Designing a nanobody against molybdopterin synthase sulfur carrier subunit

The target is the molybdopterin synthase sulfur carrier subunit from a Chloroflexota bacterium.

Target sequence: MSVSIYIPSPFRTITGSKDYISAVGNTVEDILDSIEEQYPGFSHLVFDEQHKLPGHINIYLNNQEIHEIEGLQTKVRSGDQLAIIPALAGGTM

Starting nanobody (numbered sequentially, not by an antibody scheme): QVQLQESGGGLVQAGGSLRLSCAASGSISGILQMGWYRQAPGKQRELVAVISSGGTGYADSVKGRFTISRDNAKNTVYLQMDSLRPEDTAVYYCNAIQNLGRVRDYWGQGTQVTVSS

Folding the sequences together gives this model.
């Protein structure tokens, strides 16, 4: 399944200044892992040491935050859009 | 198109306070999140604070000293900066993330904050 991914401005050094990239996979986690293969270092921006989303990142599938669905196990369909949105943990939400 | 205008920067002694403002205008529907970044000379721009419908967030280096807030009637976001330190010296940038089917980010021109010891 091919999806487009919005890359926030602080992460674009890793993606070569691209604001949107494409990746394939069956779940959000598969998509994020596929991006690491294209852009080495990406996983350190979007995963913690336990391979979980850190609190400083929110991910939207289309217009819905993935924690409201199935988190990283949320299934994707071709033509879906992911948006990676910076947040901050540790005193937040 | 979103236009962001920062104000409230300046020179302040360590231990002092400043309040930054960011007024948003233009096509402001669909804003998911607003926030403040800062960039010190020779350093990368870093996220300082965010505000969205889900709440607020702060970098560890500013927790307990900085407070982000929003006045929806004025489309303005504020950063109250207390107990300022020389290491808080930077250009502070307002940021907005908008989703109207395509996600875009917008930036202000920045406002200088200088904290003297």
């Amino acid at each position: 399944m091919s999806v487009s991914i919005y890359i926030p401005s602080p992460f674009r050094t890793i993606t070569g200044s691209k604001d949107y990239i494409s990746a394939v996979g069956n779940t959000v986690e598969d998509i994020l892992d596929s991006i690491e293969e294209q852009y080495p270092g990406f996983s350190h921006l979007v995963f913690d040491e336990q391979h979980k989303l850190p609190g400083h990142i929110n991910i939207y599938l289309n217009n819905q935050e993935i924690h409201e669905i199935e988190g990283l196990q949320t299934k994707v369909r071709s033509g879906d859009q992911l948006a990676i949105i910076p947040a901050l943990a540790g005193g937040t939400m | 198109q979103v236009q962001l205008q920062e104000s409230g920067g300046g020179l302040v002694q360590a231990g002092g306070s400043l309040r930054l403002s960011c007024a948003a205008s233009g096509s402001i529907s669909g804003i998911l999140q607003m926030g403040w970044y800062r960039q010190a000379p020779g350093k990368q721009r870093e996220l300082v604070a965010v505000i969205s419908s889900g709440g607020t967030g702060y970098a560890d280096s500013v927790k307990g000293r900085f407070t982000i807030s929003r006045d929806n009637a004025k489309n303005t976001v504020y950063l109250q900066m207390d107990s300022l330190r020389p290491e808080d010296t930077a250009v502070y940038y307002c940021n907005a993330i908008q989703n109207l089917g395509r996600v875009r980010d917008y930036w202000g021109q920045g406002t200088q904050v200088t904290v003297s010891s």

All structures and effects on binding described here were computed by a predictive model, and none was measured.

Trial 1. Gly55Ala in CDR2 and Gly101Phe in CDR3 together underperformed the starting design in silico. The two binder glycines had only grazed the target, at Met93 and Gln81 respectively, and the variant could not be placed reliably. Glycine allows backbone turns that other residues resist, so either substitution may have strained its loop. The starting design remained the current lead.

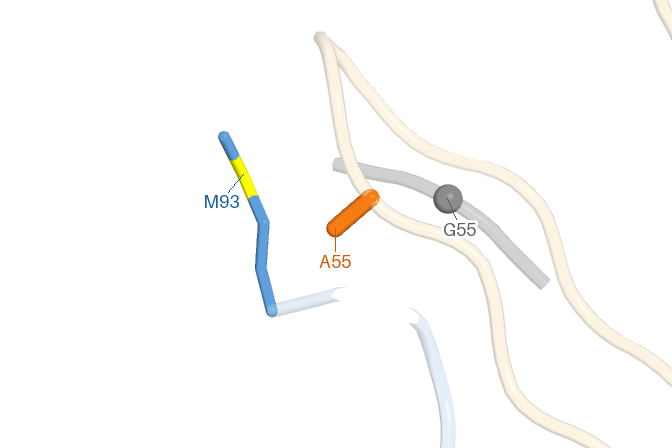
Gly55Ala near target Met93, with the old side chain in gray, the new one in orange and target residues in blue. These views use one predicted model apiece and draw its polar contacts as dashes; the text follows the consensus of the predictions, so the two can differ.

Trial 2. Gly57Lys in CDR2 outperformed the current lead in silico by a wide margin and replaced it. The glycine had merely brushed target Leu88. Lysine lay against target Gly55 and Leu88 and hydrogen-bonded to Asn58 and the backbone of Gly55 and Ile57, a plausible fit for a long hydrocarbon stem tipped with an amine. The pose also shifted: binder Gln33 gained hydrogen bonds to target Asn58 and Tyr60, and binder Ser52 gained one to Glu65, while binder Asp105 lost its salt bridge to Arg12. The benefit may have come from this resettling as much as from the lysine's own bonds.

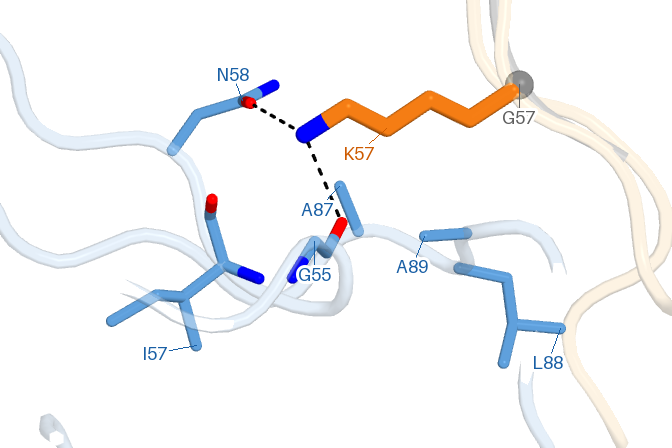
Gly57Lys near target Gly55, Ile57, Asn58 and Leu88, with the old binder laid onto the new pose.

Trial 3. Leu32Thr in CDR1 with Gly101Arg in CDR3 badly underperformed the current lead in silico. Binder Leu32 had rested against target Tyr60 and Asn63, with a backbone hydrogen bond to Tyr60, and binder Gly101 had bonded through its backbone to target Gln81. No dependable pose emerged for the variant. Threonine offers less nonpolar surface than leucine, and arginine might crowd a close backbone approach, but the two effects could not be separated.

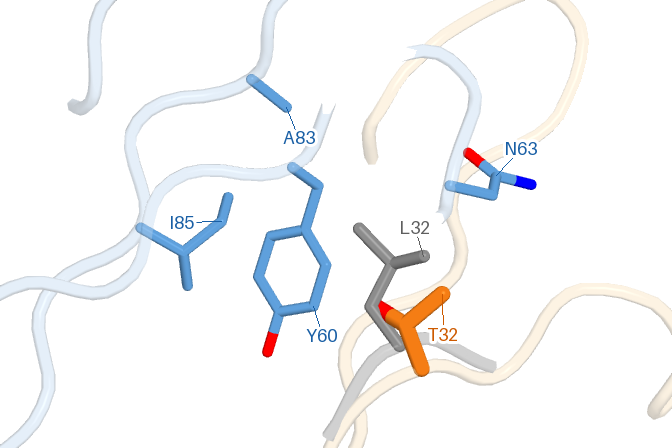
Leu32Thr near target Tyr60 and Asn63, with the variant laid onto the earlier pose.

Trial 4. Leu32Thr, now paired with Arg102Tyr in CDR3, again underperformed heavily in silico. The model found no convincing complex. Besides altering the leucine beside target Tyr60, the pair removed the charge behind binder Arg102's salt bridge to target Asp19. The shared threonine was the natural suspect in both trials, although it was not tested alone.

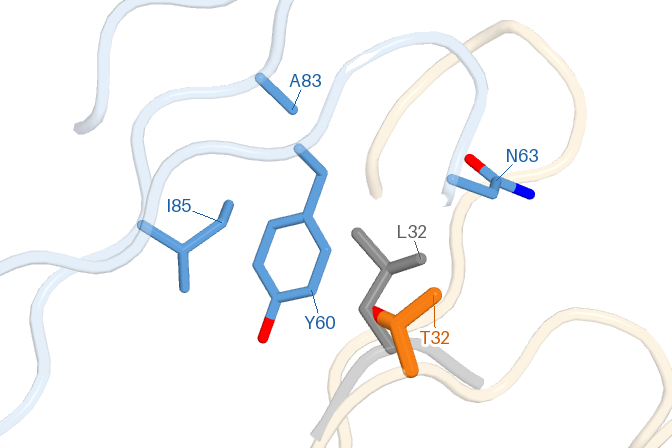
Leu32Thr beside target Tyr60, Asn63, Ala83 and Ile85, with the variant laid onto the earlier pose.

Trial 5. With Ser52Gly alone in CDR2, the design underperformed the current lead by far in silico. The serine had hydrogen-bonded to target Glu65, whereas glycine kept no consistent contact. The pose moved, and although binder Gln33 came to lie against target Tyr60, it lost Ile85 and its bond to the Pro86 backbone. Binder Val50 also left target Ala87. A side chain reaching Glu65 therefore seemed to help hold neighboring contacts in place.

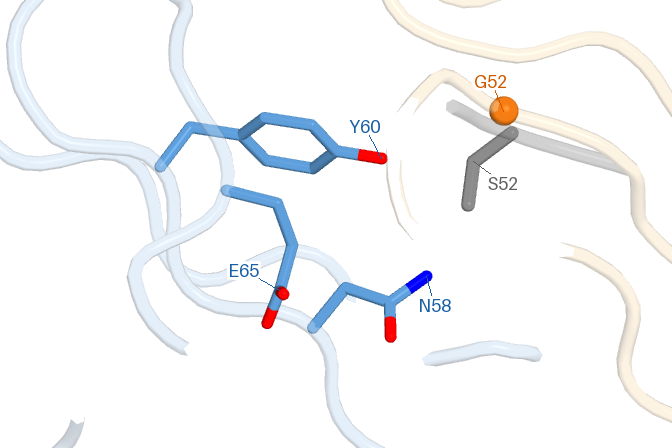
Ser52Gly near target Asn58, Tyr60 and Glu65.

Trial 6. Gly30Asp in CDR1 performed on a par with the current lead in silico and was not kept. Both residues only skimmed target Asn63, suggesting a peripheral position where the new charge had no partner. Binder Gln33 lost its bond to the target Pro86 backbone and binder Lys57 its contact with Leu88, without evident cost.

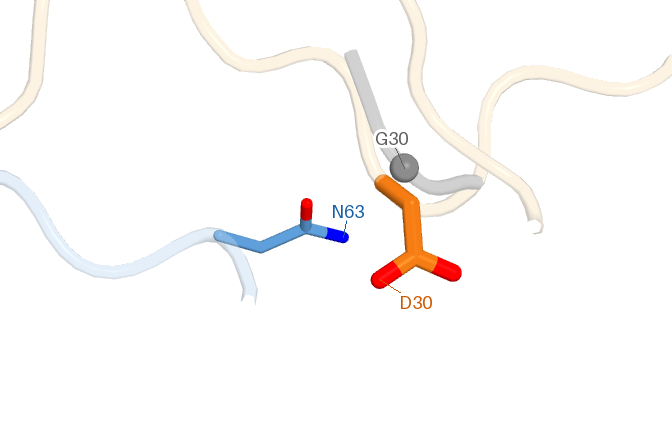
Gly30Asp near target Asn63.

Trial 7. The combination of Leu32Met in CDR1 and Ile97Thr in CDR3 underperformed in silico. Methionine retained the leucine's contacts and extended to target Ala83 and Ile85, while threonine still touched Ile85 as isoleucine had. Binder Gln33 gained contact with target Tyr60, and binder Lys57 lost Leu88. These contacts did not readily explain the decline. One possibility was that a small, polar threonine made a poorer partner for the nonpolar Ile85.

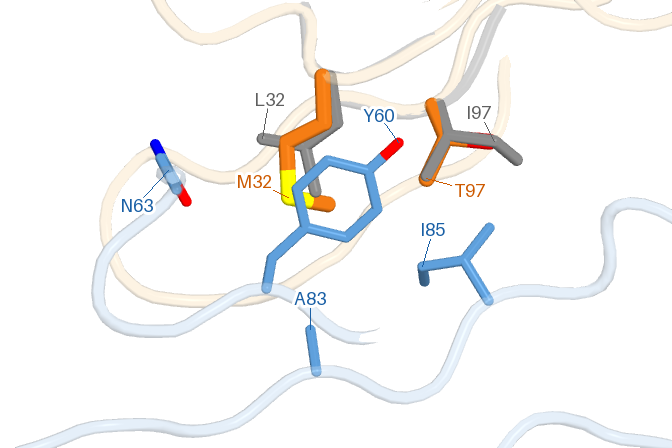
Leu32Met and Ile97Thr near target Tyr60, Asn63, Ala83 and Ile85.

Trial 8. Gln33Gly in CDR1 plus Asn99Leu in CDR3 underperformed the current lead severely in silico. Binder Gln33 had hydrogen-bonded to target Asn58, Tyr60 and the Pro86 backbone while resting on Ile85. Binder Asn99 had lain against target Asn63 and bonded to both it and Gln81. An amide can donate and accept hydrogen bonds, which neither replacement can do through a side chain. Losing both amides probably explained why no reliable pose was found.

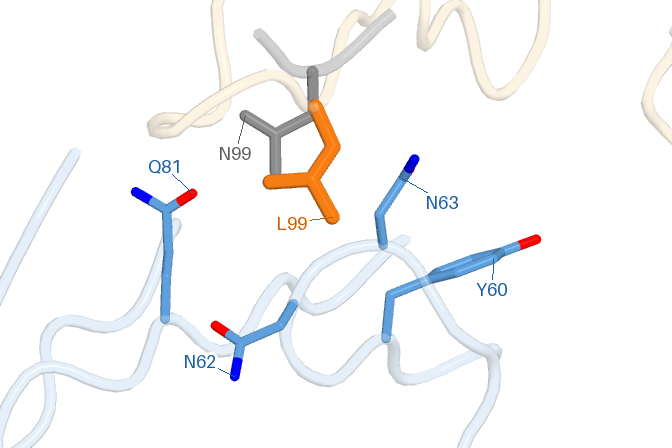
Asn99Leu near target Tyr60, Asn62, Asn63 and Gln81.

Trial 9. Gly30His and Gln33Val, both in CDR1, produced a variant that greatly underperformed in silico. Its position on the target was uncertain. Binder residue 30 had made little contact and had tolerated aspartate, so valine was the likelier cause. It is short and nonpolar and could not reproduce the glutamine's bonds to target Asn58, Tyr60 and Pro86. A contribution from histidine could not be excluded.

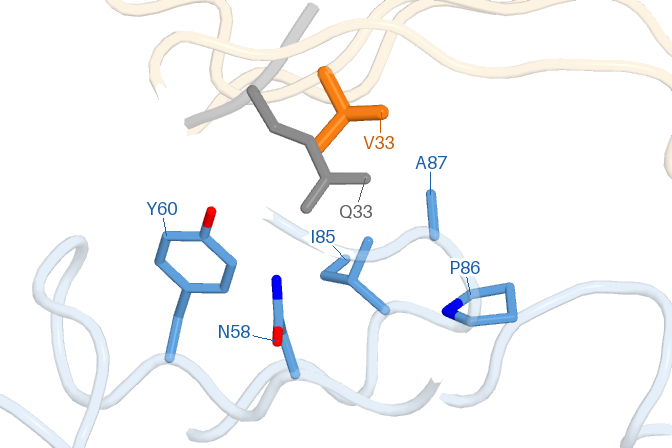
Gln33Val near target Asn58, Tyr60, Ile85 and Pro86.

Trial 10. Leu32Pro in CDR1 with Ile97Leu in CDR3 underperformed by a large margin in silico. No trustworthy complex was predicted. Proline lacks a backbone NH and restricts the chain, which could have disturbed binder residue 32 where its backbone bonded to target Tyr60. Leucine at 97 preserved the nonpolar character facing target Ile85 and looked the milder change, though this trial could not establish that.

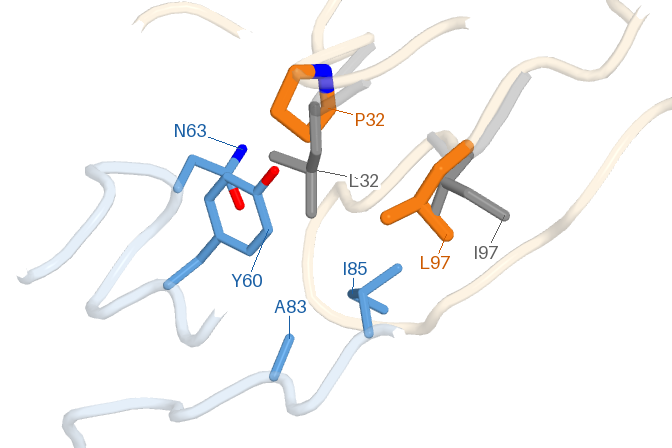
Leu32Pro and Ile97Leu near target Tyr60, Asn63 and Ile85, with the variant laid onto the earlier pose.

Trial 11. A variant carrying Val50Lys and Tyr58Ala, both in CDR2, strongly underperformed the current lead in silico. Binder Val50 had sat against target Ala87, and binder Tyr58 had lightly touched the loop from Leu88 to Gly90. The variant had no well-defined pose. Placing a charge at a small nonpolar contact may have been costly, as may removing an aromatic ring that could support the nanobody's own structure.

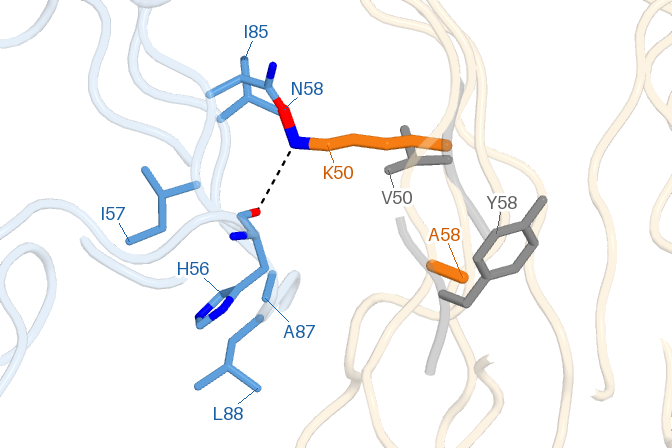
Val50Lys and Tyr58Ala near target Asn58, Ile85, Ala87 and Leu88.

Trial 12. Gly30Asn in CDR1 roughly matched the current lead in silico, and the glycine was retained. Like aspartate before it, asparagine made only glancing contact with target Asn63. Small polar side chains appeared to have little to gain or disrupt here.

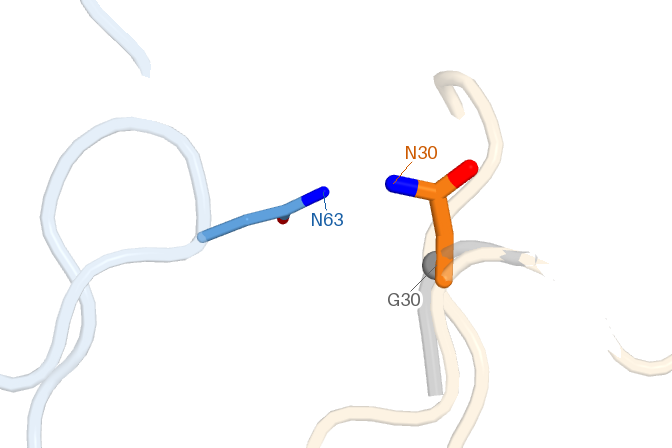
Gly30Asn near target Asn63.

Trial 13. Ser52Tyr and Tyr58Phe in CDR2 together outperformed the current lead in silico, and both were carried forward. At binder position 52, the hydrogen bond to target Glu65 gave way to a ring lying against Asn58 and Glu65. Binder Gly54 also lost a backbone bond to Glu65. Phe58 brushed the same target loop as the tyrosine had. Broader surface contact at 52 may have outweighed the lost bonds, but neither substitution was isolated.

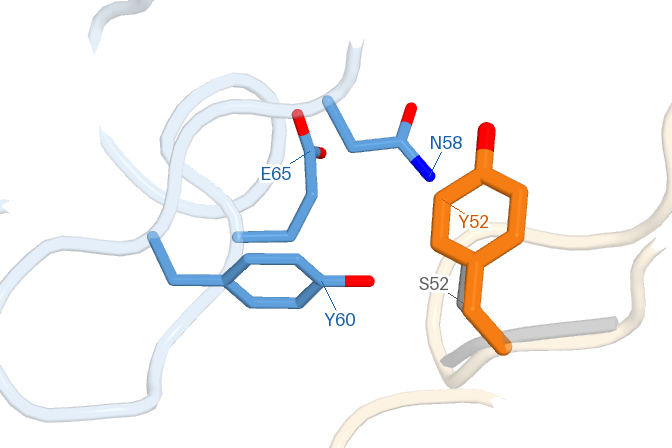
Ser52Tyr near target Asn58, Tyr60 and Glu65.

Trial 14. Tyr52Phe in CDR2 with Asn99Ile in CDR3 sharply underperformed the new lead in silico. Phenylalanine kept the ring contacts with target Asn58 and Glu65. Isoleucine touched target Tyr60 and Asn63 but made none of the asparagine's hydrogen bonds to Asn63 and Gln81. The pose shifted, and binder Gln33 parted from target Ile85. As in trial 8, a nonpolar residue at 99 seemed poorly suited to the target's amides, although the missing hydroxyl at 52 may also have mattered.

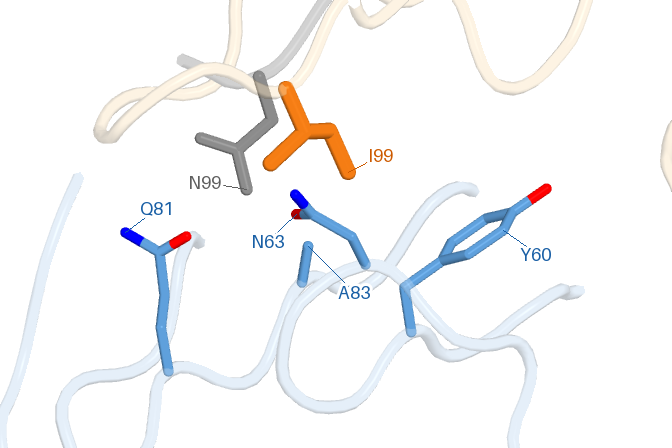
Asn99Ile near target Tyr60, Asn63 and Gln81.

Trial 15. On its own, Leu32Pro in CDR1 underperformed the current lead drastically in silico. The leucine had nestled against target Tyr60 and Asn63, and with proline the model could not settle on a complex. Proline was thus sufficient for a large loss in this background, presumably by distorting the loop next to binder Gln33 and removing the leucine's reach.

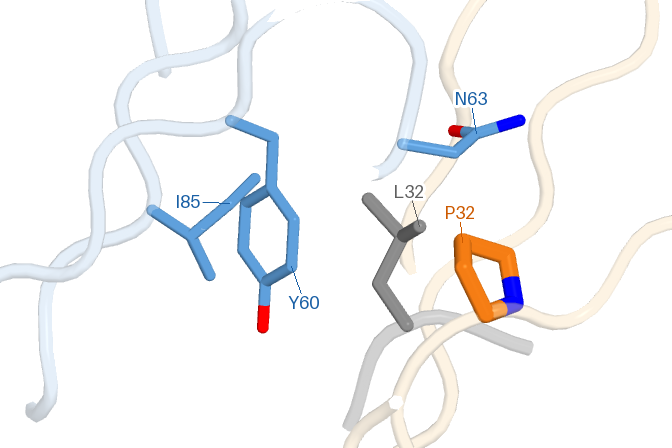
Leu32Pro near target Tyr60, Asn63 and Ile85.

Trial 16. Ile97Tyr and Arg102Pro, both in CDR3, left performance in silico about level, and neither was adopted. Tyrosine extended the contact at binder position 97 from target Ile85 to Pro86, which binder Leu47 now also touched. Proline stayed against target Tyr20 but gave up the salt bridge to Asp19, and binder Gly101 lost its bond to Gln81. Gains and losses may have cancelled. The salt bridge, at least, appeared dispensable.

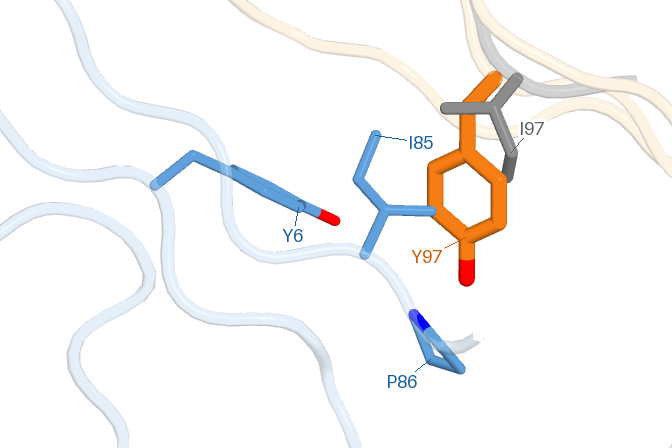
Ile97Tyr near target Tyr6, Ile85 and Pro86.

Trial 17. The CDR3 pair Ile97Trp and Asp105Glu outperformed the current lead in silico and took its place. Where isoleucine had met only target Ile85, the broad indole spanned Tyr6, Ile85 and Pro86, a largely nonpolar patch suited to a flat ring. Neither acidic residue at binder position 105 held a lasting contact, and binder Val50 lost target Ala87. The contacts pointed to tryptophan as the likelier source of the gain, though it was not tested separately.

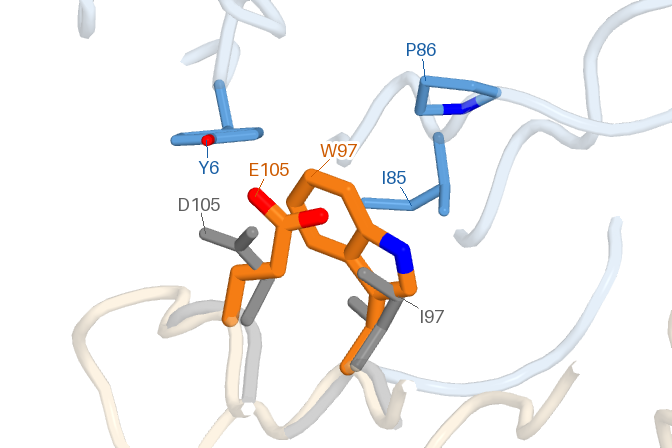
Ile97Trp and Asp105Glu, with target Tyr6, Ile85 and Pro86.

Trial 18. Tyr52Asn with Lys57Gly in CDR2 came out about even with the current lead in silico, so the lead stood. Asparagine exchanged the ring contacts for hydrogen bonds to target Tyr60 and Glu65. Glycine lost all the lysine's hydrogen bonds and only grazed target Leu88 to Gly90, while binder Val50 regained Ala87. Lysine was therefore not essential in this background. The asparagine may have compensated, or the substitutions acquired since trial 2 may have sufficed to hold the pose.

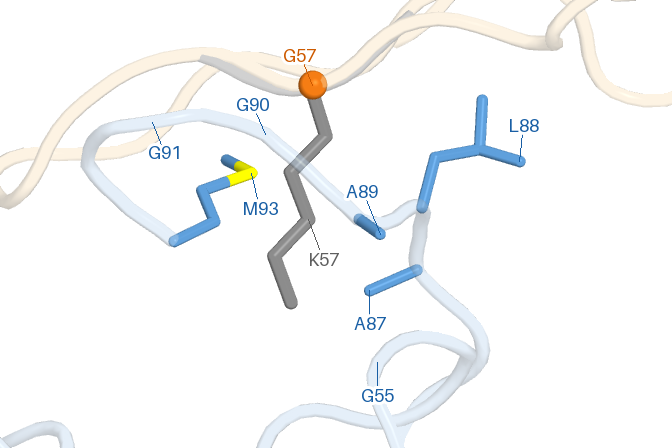
Lys57Gly near target Gly55 and the loop residues Ala87 to Gly91.

The best design overall was the lead from trial 17, carrying Ser52Tyr, Gly57Lys, Tyr58Phe, Ile97Trp and Asp105Glu. It far outperformed the starting nanobody in silico, and its interface was predicted with confidence.

Final sequence: QVQLQESGGGLVQAGGSLRLSCAASGSISGILQMGWYRQAPGKQRELVAVIYSGGTKFADSVKGRFTISRDNAKNTVYLQMDSLRPEDTAVYYCNAWQNLGRVREYWGQGTQVTVSS

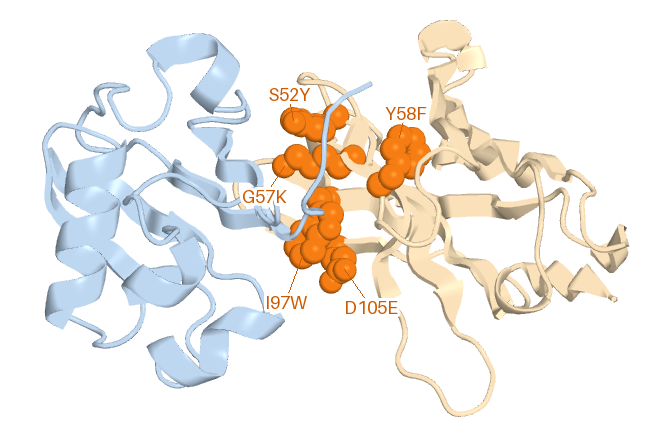
The final complex, with the target in pale blue, the binder in pale orange and side chains that differ from the start as orange spheres.

Against this target, the predictions favored a polar core flanked by nonpolar contacts. The core comprised binder Gln33, bonding to target Asn58, Tyr60 and the Pro86 backbone, and binder Asn99, bonding to Asn63 and Gln81. Amides appeared to suit both positions, although each was replaced only alongside another substitution. Leucine was preferred at binder position 32, against target Tyr60 and Asn63, and the best design had a large aromatic at 97, covering target Tyr6, Ile85 and Pro86. Binder Leu47 against target Ala87 and Leu88, and binder Val103 against Tyr6 and Tyr20, added contacts that were never varied.

In CDR2, the predictions favored a side chain at 52 that reached target Glu65, through either a tyrosine ring or a hydrogen bond. Lysine at 57, bonding to target Gly55, Ile57 and Asn58, gave the largest predicted gain, but a later design with Asn52 did about as well without it. Small polar residues at binder position 30 made little difference, and the final interface needed no salt bridge.

The clearest things to avoid, according to the predictions, were proline at binder position 32 and glycine at 52. Evidence from paired substitutions also argued against threonine at 32, loss of the amide at 33 or 99, bulky residues at 101, and lysine at 50 combined with alanine at 58.